The target is a Coenzyme Q-binding protein COQ10 START domain-containing protein from Cyanidiaceae.

Target sequence: MPVQVNTSIEILAPASVIWDILCDFERYPEWNALFSNIRGELALGATLTVELDSGWRGRRFRSKLTQLRTGNELTWERKLVFGWVFRGRHSFRIEPTTNGCLFTHTASFSGITADVFPSGRFRKRLLRDFEAFNHGLKSRAEQMARTDVPSPPAAE

Starting nanobody, numbered sequentially along the chain: QVQLQESGGGLVQAGGSLRLSCAGSGRITNIDAAAWFRQAPGKEREFVSSIIIFIEASVYRDSVKGRFTIARDNAANAVYLQMNSLKPEDTAVYYCAAVINGNDLDYWGQGTQVTVSS

Structure prediction before any mutation:
């Protein structure tokens, strides 16, 4: 059975603001504590080098960008040994709403190891860390949107 | 630079046990996954077992399930394969491989011979 973590949060900011924050890997330490460093080209099929914070012992891993839809989705995947043994999929998704956006942050794990690993503690840890990430993104994006709010166009 | 080296191979009678170890040069502090493969004469290399350290999960080829155990030895900073109830069919060169520091399955040992006599 796949193990899945699926979180979301409402962010009162335009999709473009959220997207720019998500793609600006060099500034990640200013607002999030989960990803201490991300390097690589933002191009479909490219390899990203992702480093996690000290809570994950600073693990560094390489992942492949498998979905890149500007303003909408950034997804990377990790295979360990072989994909049928272990595959991890991580996604950021942004969907516009009436007052802002819904940001969805997911991870899923598949392969034959997904059927045997103890998922409860691992899932709880990911859920906690994703929710903290989401709140950091929300705070950063809403702060940036407030400092650059245009006036409504004049009625004419 | 990490180099992997297997040890613990040798000749054993059927029904016996061996413990293979896989260690790297220097300190390996960020191993993500390890796997054991084997290759018998005239046959293709085949998967034996893997451990995914990150989720603490292990998987085995059906023919060795219940007889072999893969684990990380934290005290030795190594990965091992405990092989019990060995059969002549288990005779092969055994290779360890690892995913280290977020790379792919790029780190391989040179192999160690296991010979199980009837």
């Amino acid at each position: 059975m796949p193990v899945q973590v699926n979180t979301s949060i409402e962010i009162l900011a335009p999709a473009s603001v959220i997207w720019d924050i998500l793609c600006d890997f060099e500034r990640y330490p200013e607002w999030n504590a989960l990803f201490s460093n991300i390097r690589g080209e933002l191009a479909l099929g490219a390899t990203l080098t992702v480093e996690l914070d000290s809570g994950w012992r600073g693990r560094r891993f390489r992942s492949k960008l498998t979905q890149l839809r500007t303003g909408n989705e950034l997804t990377w995947e990790r295979k360990l040994v072989f994909g049928w043994v272990f595959r991890g999929r991580h996604s950021f998704r942004i969907e516009p709403t009436t007052n802002g956006c819904l940001f969805t942050h997911t991870a899923s794990f598949s392969g034959i190891t997904a059927d045997v690993f103890p998922s409860g503690r691992f899932r709880k840890r990911l859920l906690r860390d994703f929710e903290a990430f989401n709140h950091g993104l929300k705070s950063r994006a809403e702060q940036m949107a407030r400092t650059d709010v245009p006036s409504p166009p004049a009625a004419e | 630079q990490v180099q992997l080296q297997e040890s613990g191979g040798g000749l054993v009678q059927a029904g016996g046990s061996l413990r293979l170890s896989c260690a790297g040069s220097g300190r390996i502090t960020n191993i993500d996954a390890a796997a054991w493969f084997r290759q018998a004469p005239g046959k293709e290399r085949e998967f034996v077992s893997s451990i995914i350290i990150f989720i603490e999960a292990s998987v085995y080829r059906d023919s060795v399930k219940g007889r072999f155990t893969i684990a990380r030895d934290n005290a030795a900073n190594a990965v091992y394969l405990q092989m019990n109830s060995l059969k002549p069919e288990d005779t092969a060169v055994y290779y360890c491989a690892a995913v280290i520091n977020g790379n792919d399955l790029d780190y391989w040992g040179q192999g160690t011979q296991v010979t199980v006599s009837s």

All structures and binding outcomes here are computed predictions, not measurements.

## Mutant 1: Ile53

Changing the binder's isoleucine 53 to leucine leaves predicted affinity about the same. In CDR2, Ile53 only grazes the target's Arg59, and leucine makes no steady contact, so little seems to be at stake. The starting design stays.

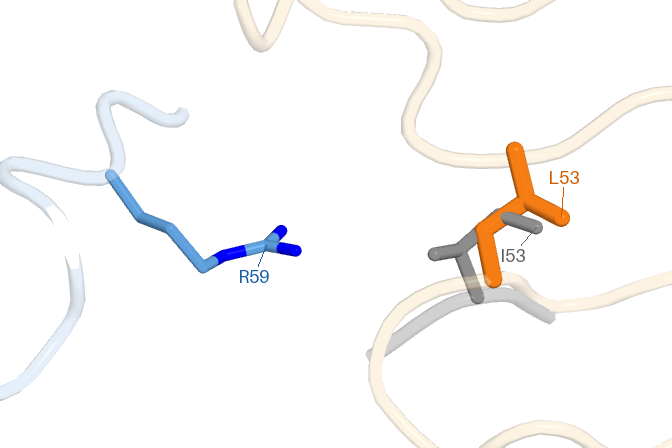
Isoleucine 53 (old side chain, gray) to leucine (new, orange), with the target's Arg59 (blue). In every panel, a dashed line is a polar contact in that particular model; only those that persist from model to model count as bonds in the text.

## Mutant 2: Gly102

Mutating glycine 102 to proline decreases predicted affinity. This CDR3 glycine hydrogen-bonds to the backbones of the target's Arg60 and Arg62, and also to Arg78. The mutant cannot be placed reliably on the target. Proline lacks an amide hydrogen and restricts the backbone, which probably disturbs that pairing.

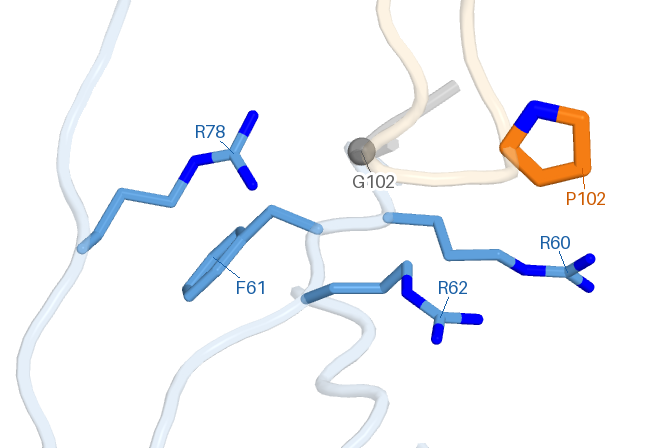
Glycine 102 to proline, overlaid on the earlier pose beside target residues Arg60, Arg62 and Arg78.

## Mutant 3: Ile55

With isoleucine 55 changed to glycine, predicted affinity is essentially unchanged. Ile55 in CDR2 rests against the target's Phe86, Phe117 and Phe122, whereas glycine only brushes Phe117. The binder's neighboring Phe54 now packs against Phe117, which may offset the loss. The mutation is not kept.

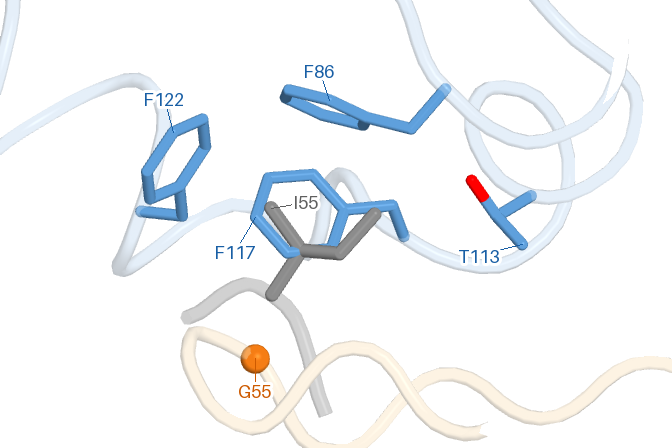
Isoleucine 55 to glycine, with the target's Phe86, Phe117 and Phe122.

## Mutant 4: Gly102

Changing glycine 102 to valine decreases predicted affinity. Glycine's backbone bonds to the target's Arg60, Arg62 and Arg78 give way to an uncertain binding mode. Valine retains the amide hydrogen that proline lacks, so glycine's small size or backbone freedom may be what matters.

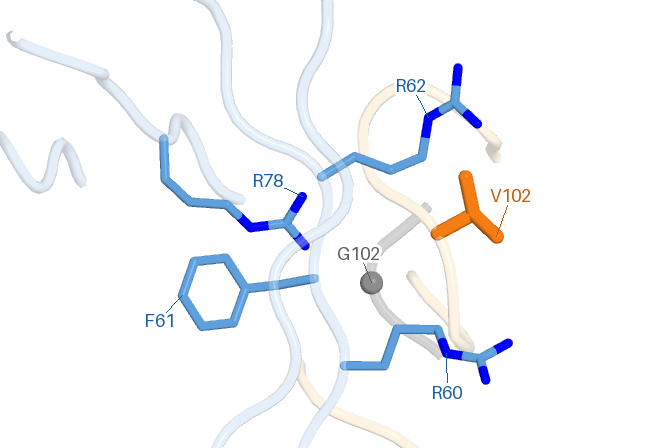
Glycine 102 to valine, superimposed on the earlier pose near the target's Arg60, Arg62 and Arg78.

## Mutant 5: Glu56

On mutating glutamate 56 to isoleucine, predicted affinity holds roughly level. Neither residue at this CDR2 position touches the target consistently, so the added hydrophobic surface apparently finds no partner. The binder's Phe54 loses contact with the target's Phe122 at no evident cost. Glu56 stays.

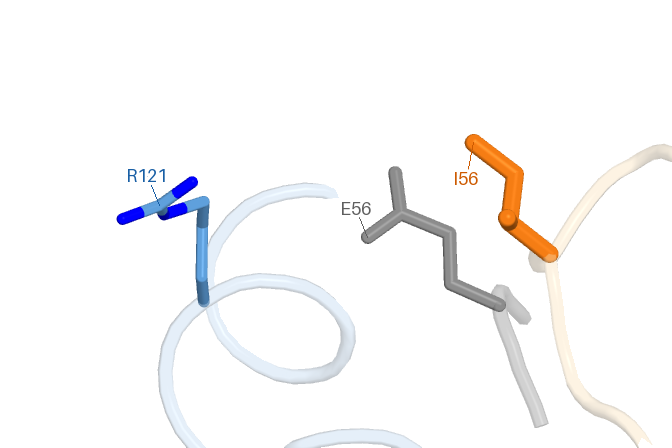
Glutamate 56 to isoleucine, with the target's Arg121.

## Mutant 6: Ile31

The mutation of isoleucine 31 to glutamate decreases predicted affinity. Ile31 in CDR1 only skims the target's Arg59. Glutamate might be expected to pair with that arginine, yet no dependable complex emerges. The faint original contact does not explain the loss.

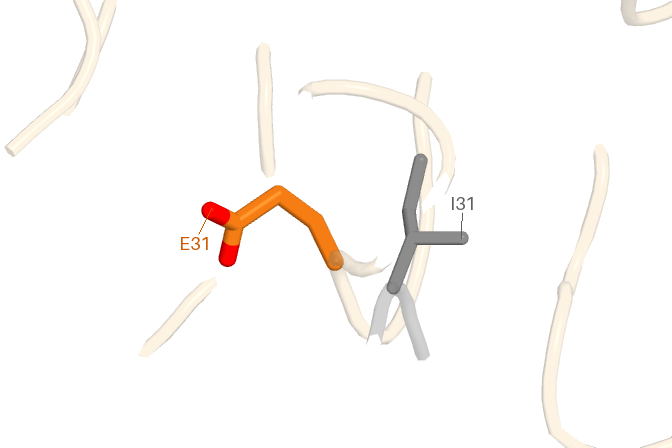
Isoleucine 31 to glutamate, with no target residue near enough to show.

## Mutant 7: Asp32 and Gly102

Combining aspartate 32 to tyrosine with glycine 102 to glutamine decreases predicted affinity sharply. Asp32 in CDR1 forms salt bridges with the target's Arg59 and Arg78, which neutral tyrosine cannot replace, while glutamine adds a side chain where the backbones pair. The mutant's placement is uncertain, and the mutations' effects cannot be separated.

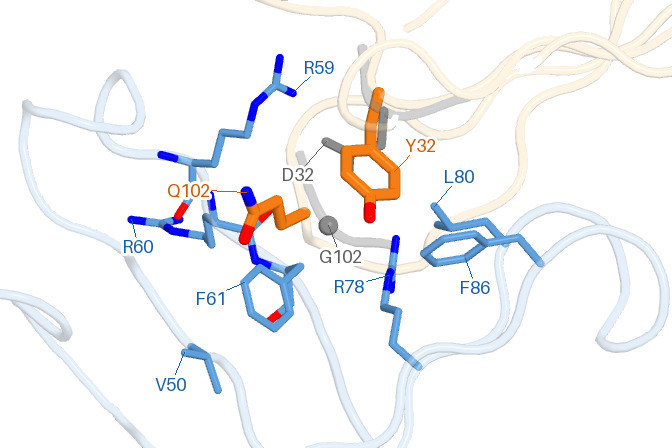
Aspartate 32 to tyrosine and glycine 102 to glutamine, overlaid on the earlier pose with the target's Arg59, Arg60 and Arg78.

## Mutant 8: Ile52

When isoleucine 52 changes to aspartate, predicted affinity decreases. Ile52 in CDR2 nestles among the target's Leu80, Val85, Phe86 and Thr113, and the mutant has no well-defined position on the target. Burying a charge in this mostly nonpolar patch would probably cost hydration with little in return.

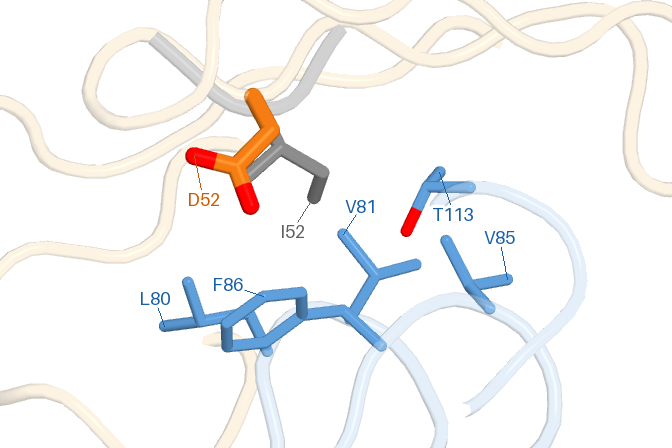
Isoleucine 52 to aspartate, set on the earlier pose among the target's Leu80, Val85, Phe86 and Thr113.

## Mutant 9: Ala57

Mutating alanine 57 to threonine increases predicted affinity. Both residues lie against Thr113 in a target helix, so the new contacts arise elsewhere. The binder's Ile55 reaches Thr113, its Val59 meets the target's Val85, and its Asp104 forms a salt bridge with the target's Arg62. The larger, branched threonine may seat CDR2 more snugly. This becomes the best design so far.

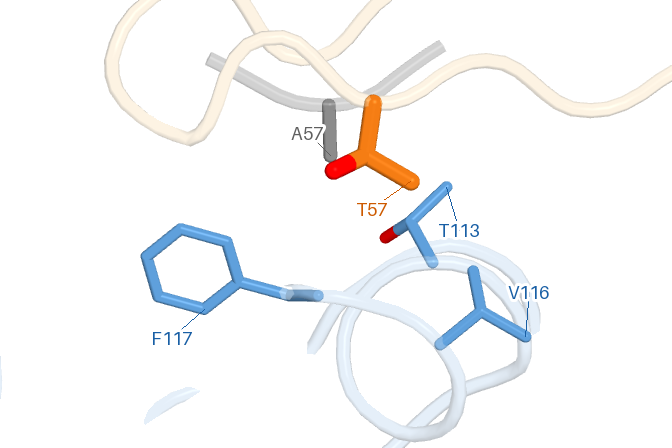
Alanine 57 to threonine, with the target's Thr113, Val116 and Phe117.

## Mutant 10: Ala33 and Asp106

On the Thr57 design, alanine 33 to glutamate plus aspartate 106 to threonine greatly decreases predicted affinity. Ala33 in CDR1 lightly touches the target's Leu80 and Val81, and Asp106 in CDR3 grazes its Arg62. The mutant yields no trustworthy complex. A charge beside nonpolar residues is a plausible cause, but neither mutation is tested alone.

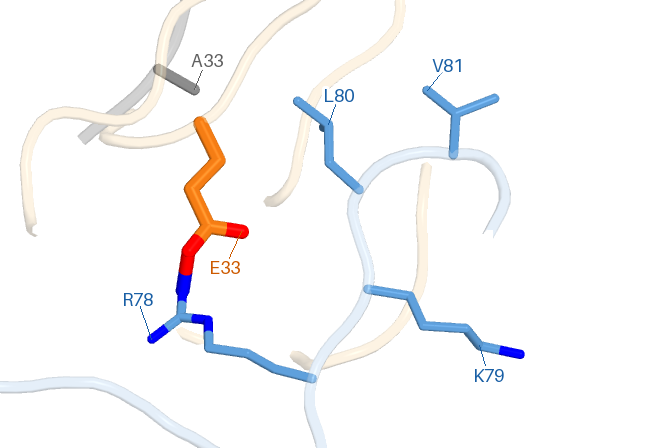
Alanine 33 to glutamate, with the target's Arg78, Lys79, Leu80 and Val81.

## Mutant 11: Val99

With valine 99 mutated to serine, predicted affinity decreases. Serine preserves this CDR3 position's contact with the target's Leu80 and adds a hydrogen bond to the backbone of Val81. However, the binder's Ala35, Ile55 and Val59 lose their packing against the target's Val81, Thr113 and Val85, respectively. In this setting, the new bond apparently fails to repay those losses.

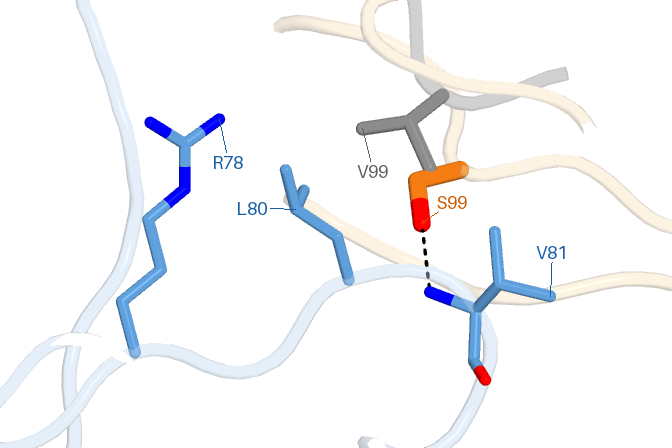
Valine 99 to serine, beside the target's Arg78, Leu80 and Val81.

## Mutant 12: Val59 and Asn103

Pairing valine 59 to leucine with asparagine 103 to aspartate brings a large decrease in predicted affinity. Val59 in CDR2 fits against the target's Val85, Ile112 and Thr113, while Asn103 in CDR3 makes a backbone hydrogen bond to its Arg78. The mutant cannot be positioned with confidence. Leucine may crowd the patch, or the new charge may unsettle CDR3, and either could account for the result.

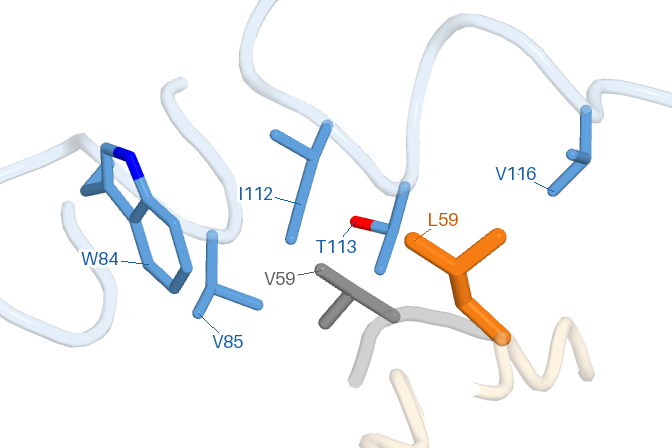
Valine 59 to leucine, with the target's Trp84, Val85, Ile112 and Thr113.

## Mutant 13: Asp106

Changing aspartate 106 to arginine increases predicted affinity. Aspartate hardly reaches the target's Arg62, whereas arginine hydrogen-bonds to the backbone of the target's Val81 and lies against Val81 and Phe82. Its long side chain offers both packing surface and a hydrogen-bonding tip, which likely suits this loop.

The binder's Ala33, Phe37 and Phe47 also gain packing against the target's Leu80, Trp84 and Ile112, respectively. Meanwhile its Asp32 loses the salt bridge to Arg59, and its Ile52 and Ile55 release the target's Val85 and Thr113. Arg106 joins Thr57 in the best design so far.

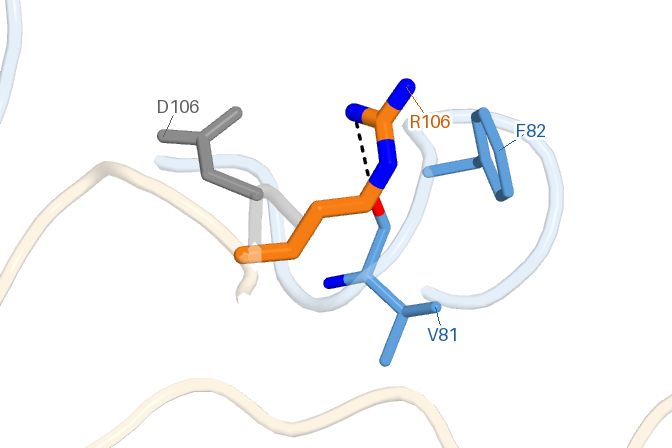
Aspartate 106 to arginine, with the old binder overlaid on the new pose beside the target's Val81 and Phe82.

## Mutant 14: Ala33 and Val99

Together, alanine 33 to glycine and valine 99 to serine increase predicted affinity. Glycine gives up alanine's packing against the target's Leu80 and only brushes Val81. Where valine rests against both, serine keeps Leu80 and hydrogen-bonds to the Val81 backbone. The binder's Ile52 and Ile55 regain the target's Val85 and Thr113, although its Asp32 and Asn103 lose their bonds to Arg78 and its Ala35 leaves Val81.

Serine alone is unfavorable in mutant 11, so context appears to matter. Gly33 may let the loops settle differently, but Arg106 is also present now, so the credit cannot be assigned. Both mutations are carried forward.

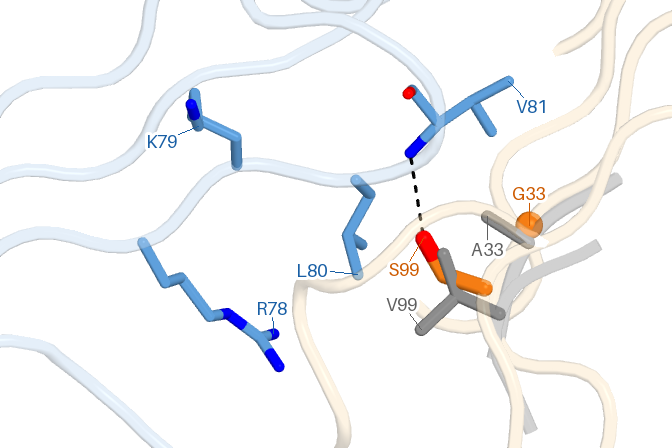
Alanine 33 to glycine and valine 99 to serine, with the target's Arg78, Leu80 and Val81.

## Mutant 15: Ser50

On changing serine 50 to arginine, predicted affinity decreases steeply. Ser50 in CDR2 sits just within reach of the target's Val85, Ile112 and Thr113, and the mutant has no reliable binding mode. A long, charged side chain probably finds neither room nor a countercharge here.

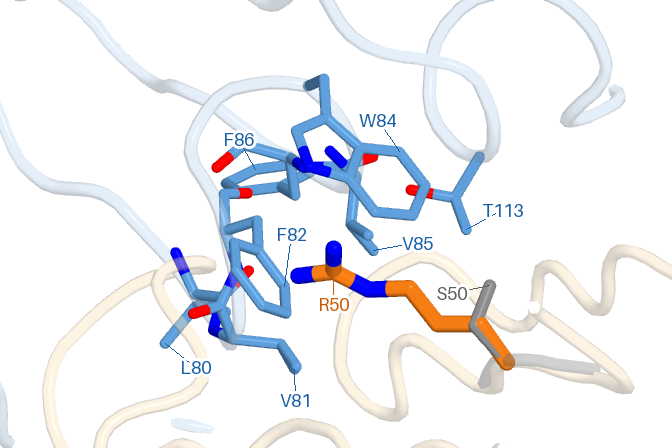
Serine 50 to arginine, superimposed on the earlier pose with the target's Trp84, Val85 and Thr113.

## Mutant 16: Gly102

Mutating glycine 102 to tryptophan decreases predicted affinity. Tryptophan keeps the backbone bond to the target's Arg62, adds a hydrogen bond to the Arg60 backbone, and leans on Arg60 and Phe61. The binder's Ser50 and Val59 gain contacts with the target's Thr113 and Val116, but its Ile52 and Ile55 again lose Val85 and Thr113. The contacts alone do not settle why this is unfavorable, though the result fits a preference for glycine's size or flexibility.

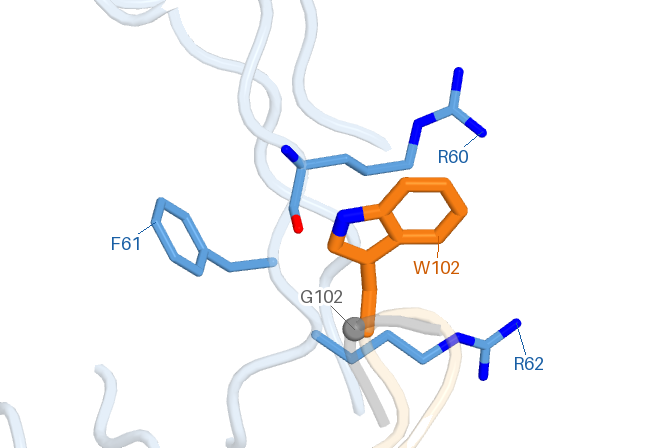
Glycine 102 to tryptophan, with the target's Arg60, Phe61 and Arg62.

## The final design

Mutant 14 is the best overall, carrying Gly33, Thr57, Ser99 and Arg106. Its interface is confidently modelled, and its predicted affinity is far above that of the start.

Final sequence: QVQLQESGGGLVQAGGSLRLSCAGSGRITNIDGAAWFRQAPGKEREFVSSIIIFIETSVYRDSVKGRFTIARDNAANAVYLQMNSLKPEDTAVYYCAASINGNDLRYWGQGTQVTVSS

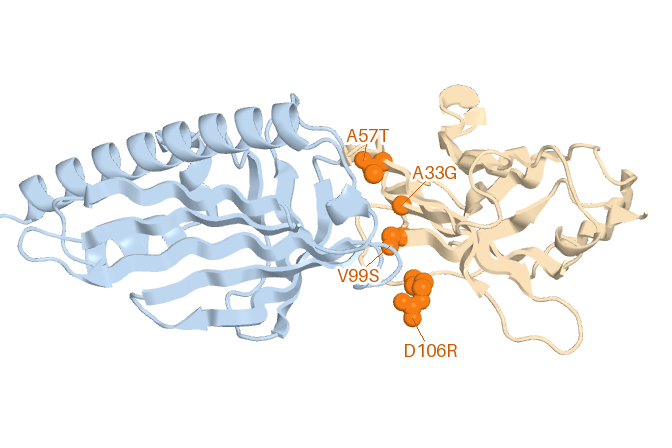
The final complex, with the target pale blue, the binder pale orange and the changed side chains as orange spheres.

## What this target wants

The predictions favor hydrophobic cover for the target's stretch from Leu80 to Phe86 and its surface from Ile112 to Phe122. The binder supplies this through framework aromatics Phe37, Phe47 and Trp108, and through Ile52, Phe54, Ile55 and Val59 in CDR2, although Ile55 is dispensable in the starting design.

Around that core, they favor threonine at binder position 57 against the target's helix, arginine at 106 reaching the target's Val81 and Phe82, and glycine at 102 pairing with its Arg62 backbone. Small residues at 33 and 99 help as a pair, with Arg106 present.

The predictions argue against new charges beside the nonpolar patch, at binder positions 50, 52 and possibly 33, against glutamate at 31, and against replacing Gly102, even with a residue that adds contacts.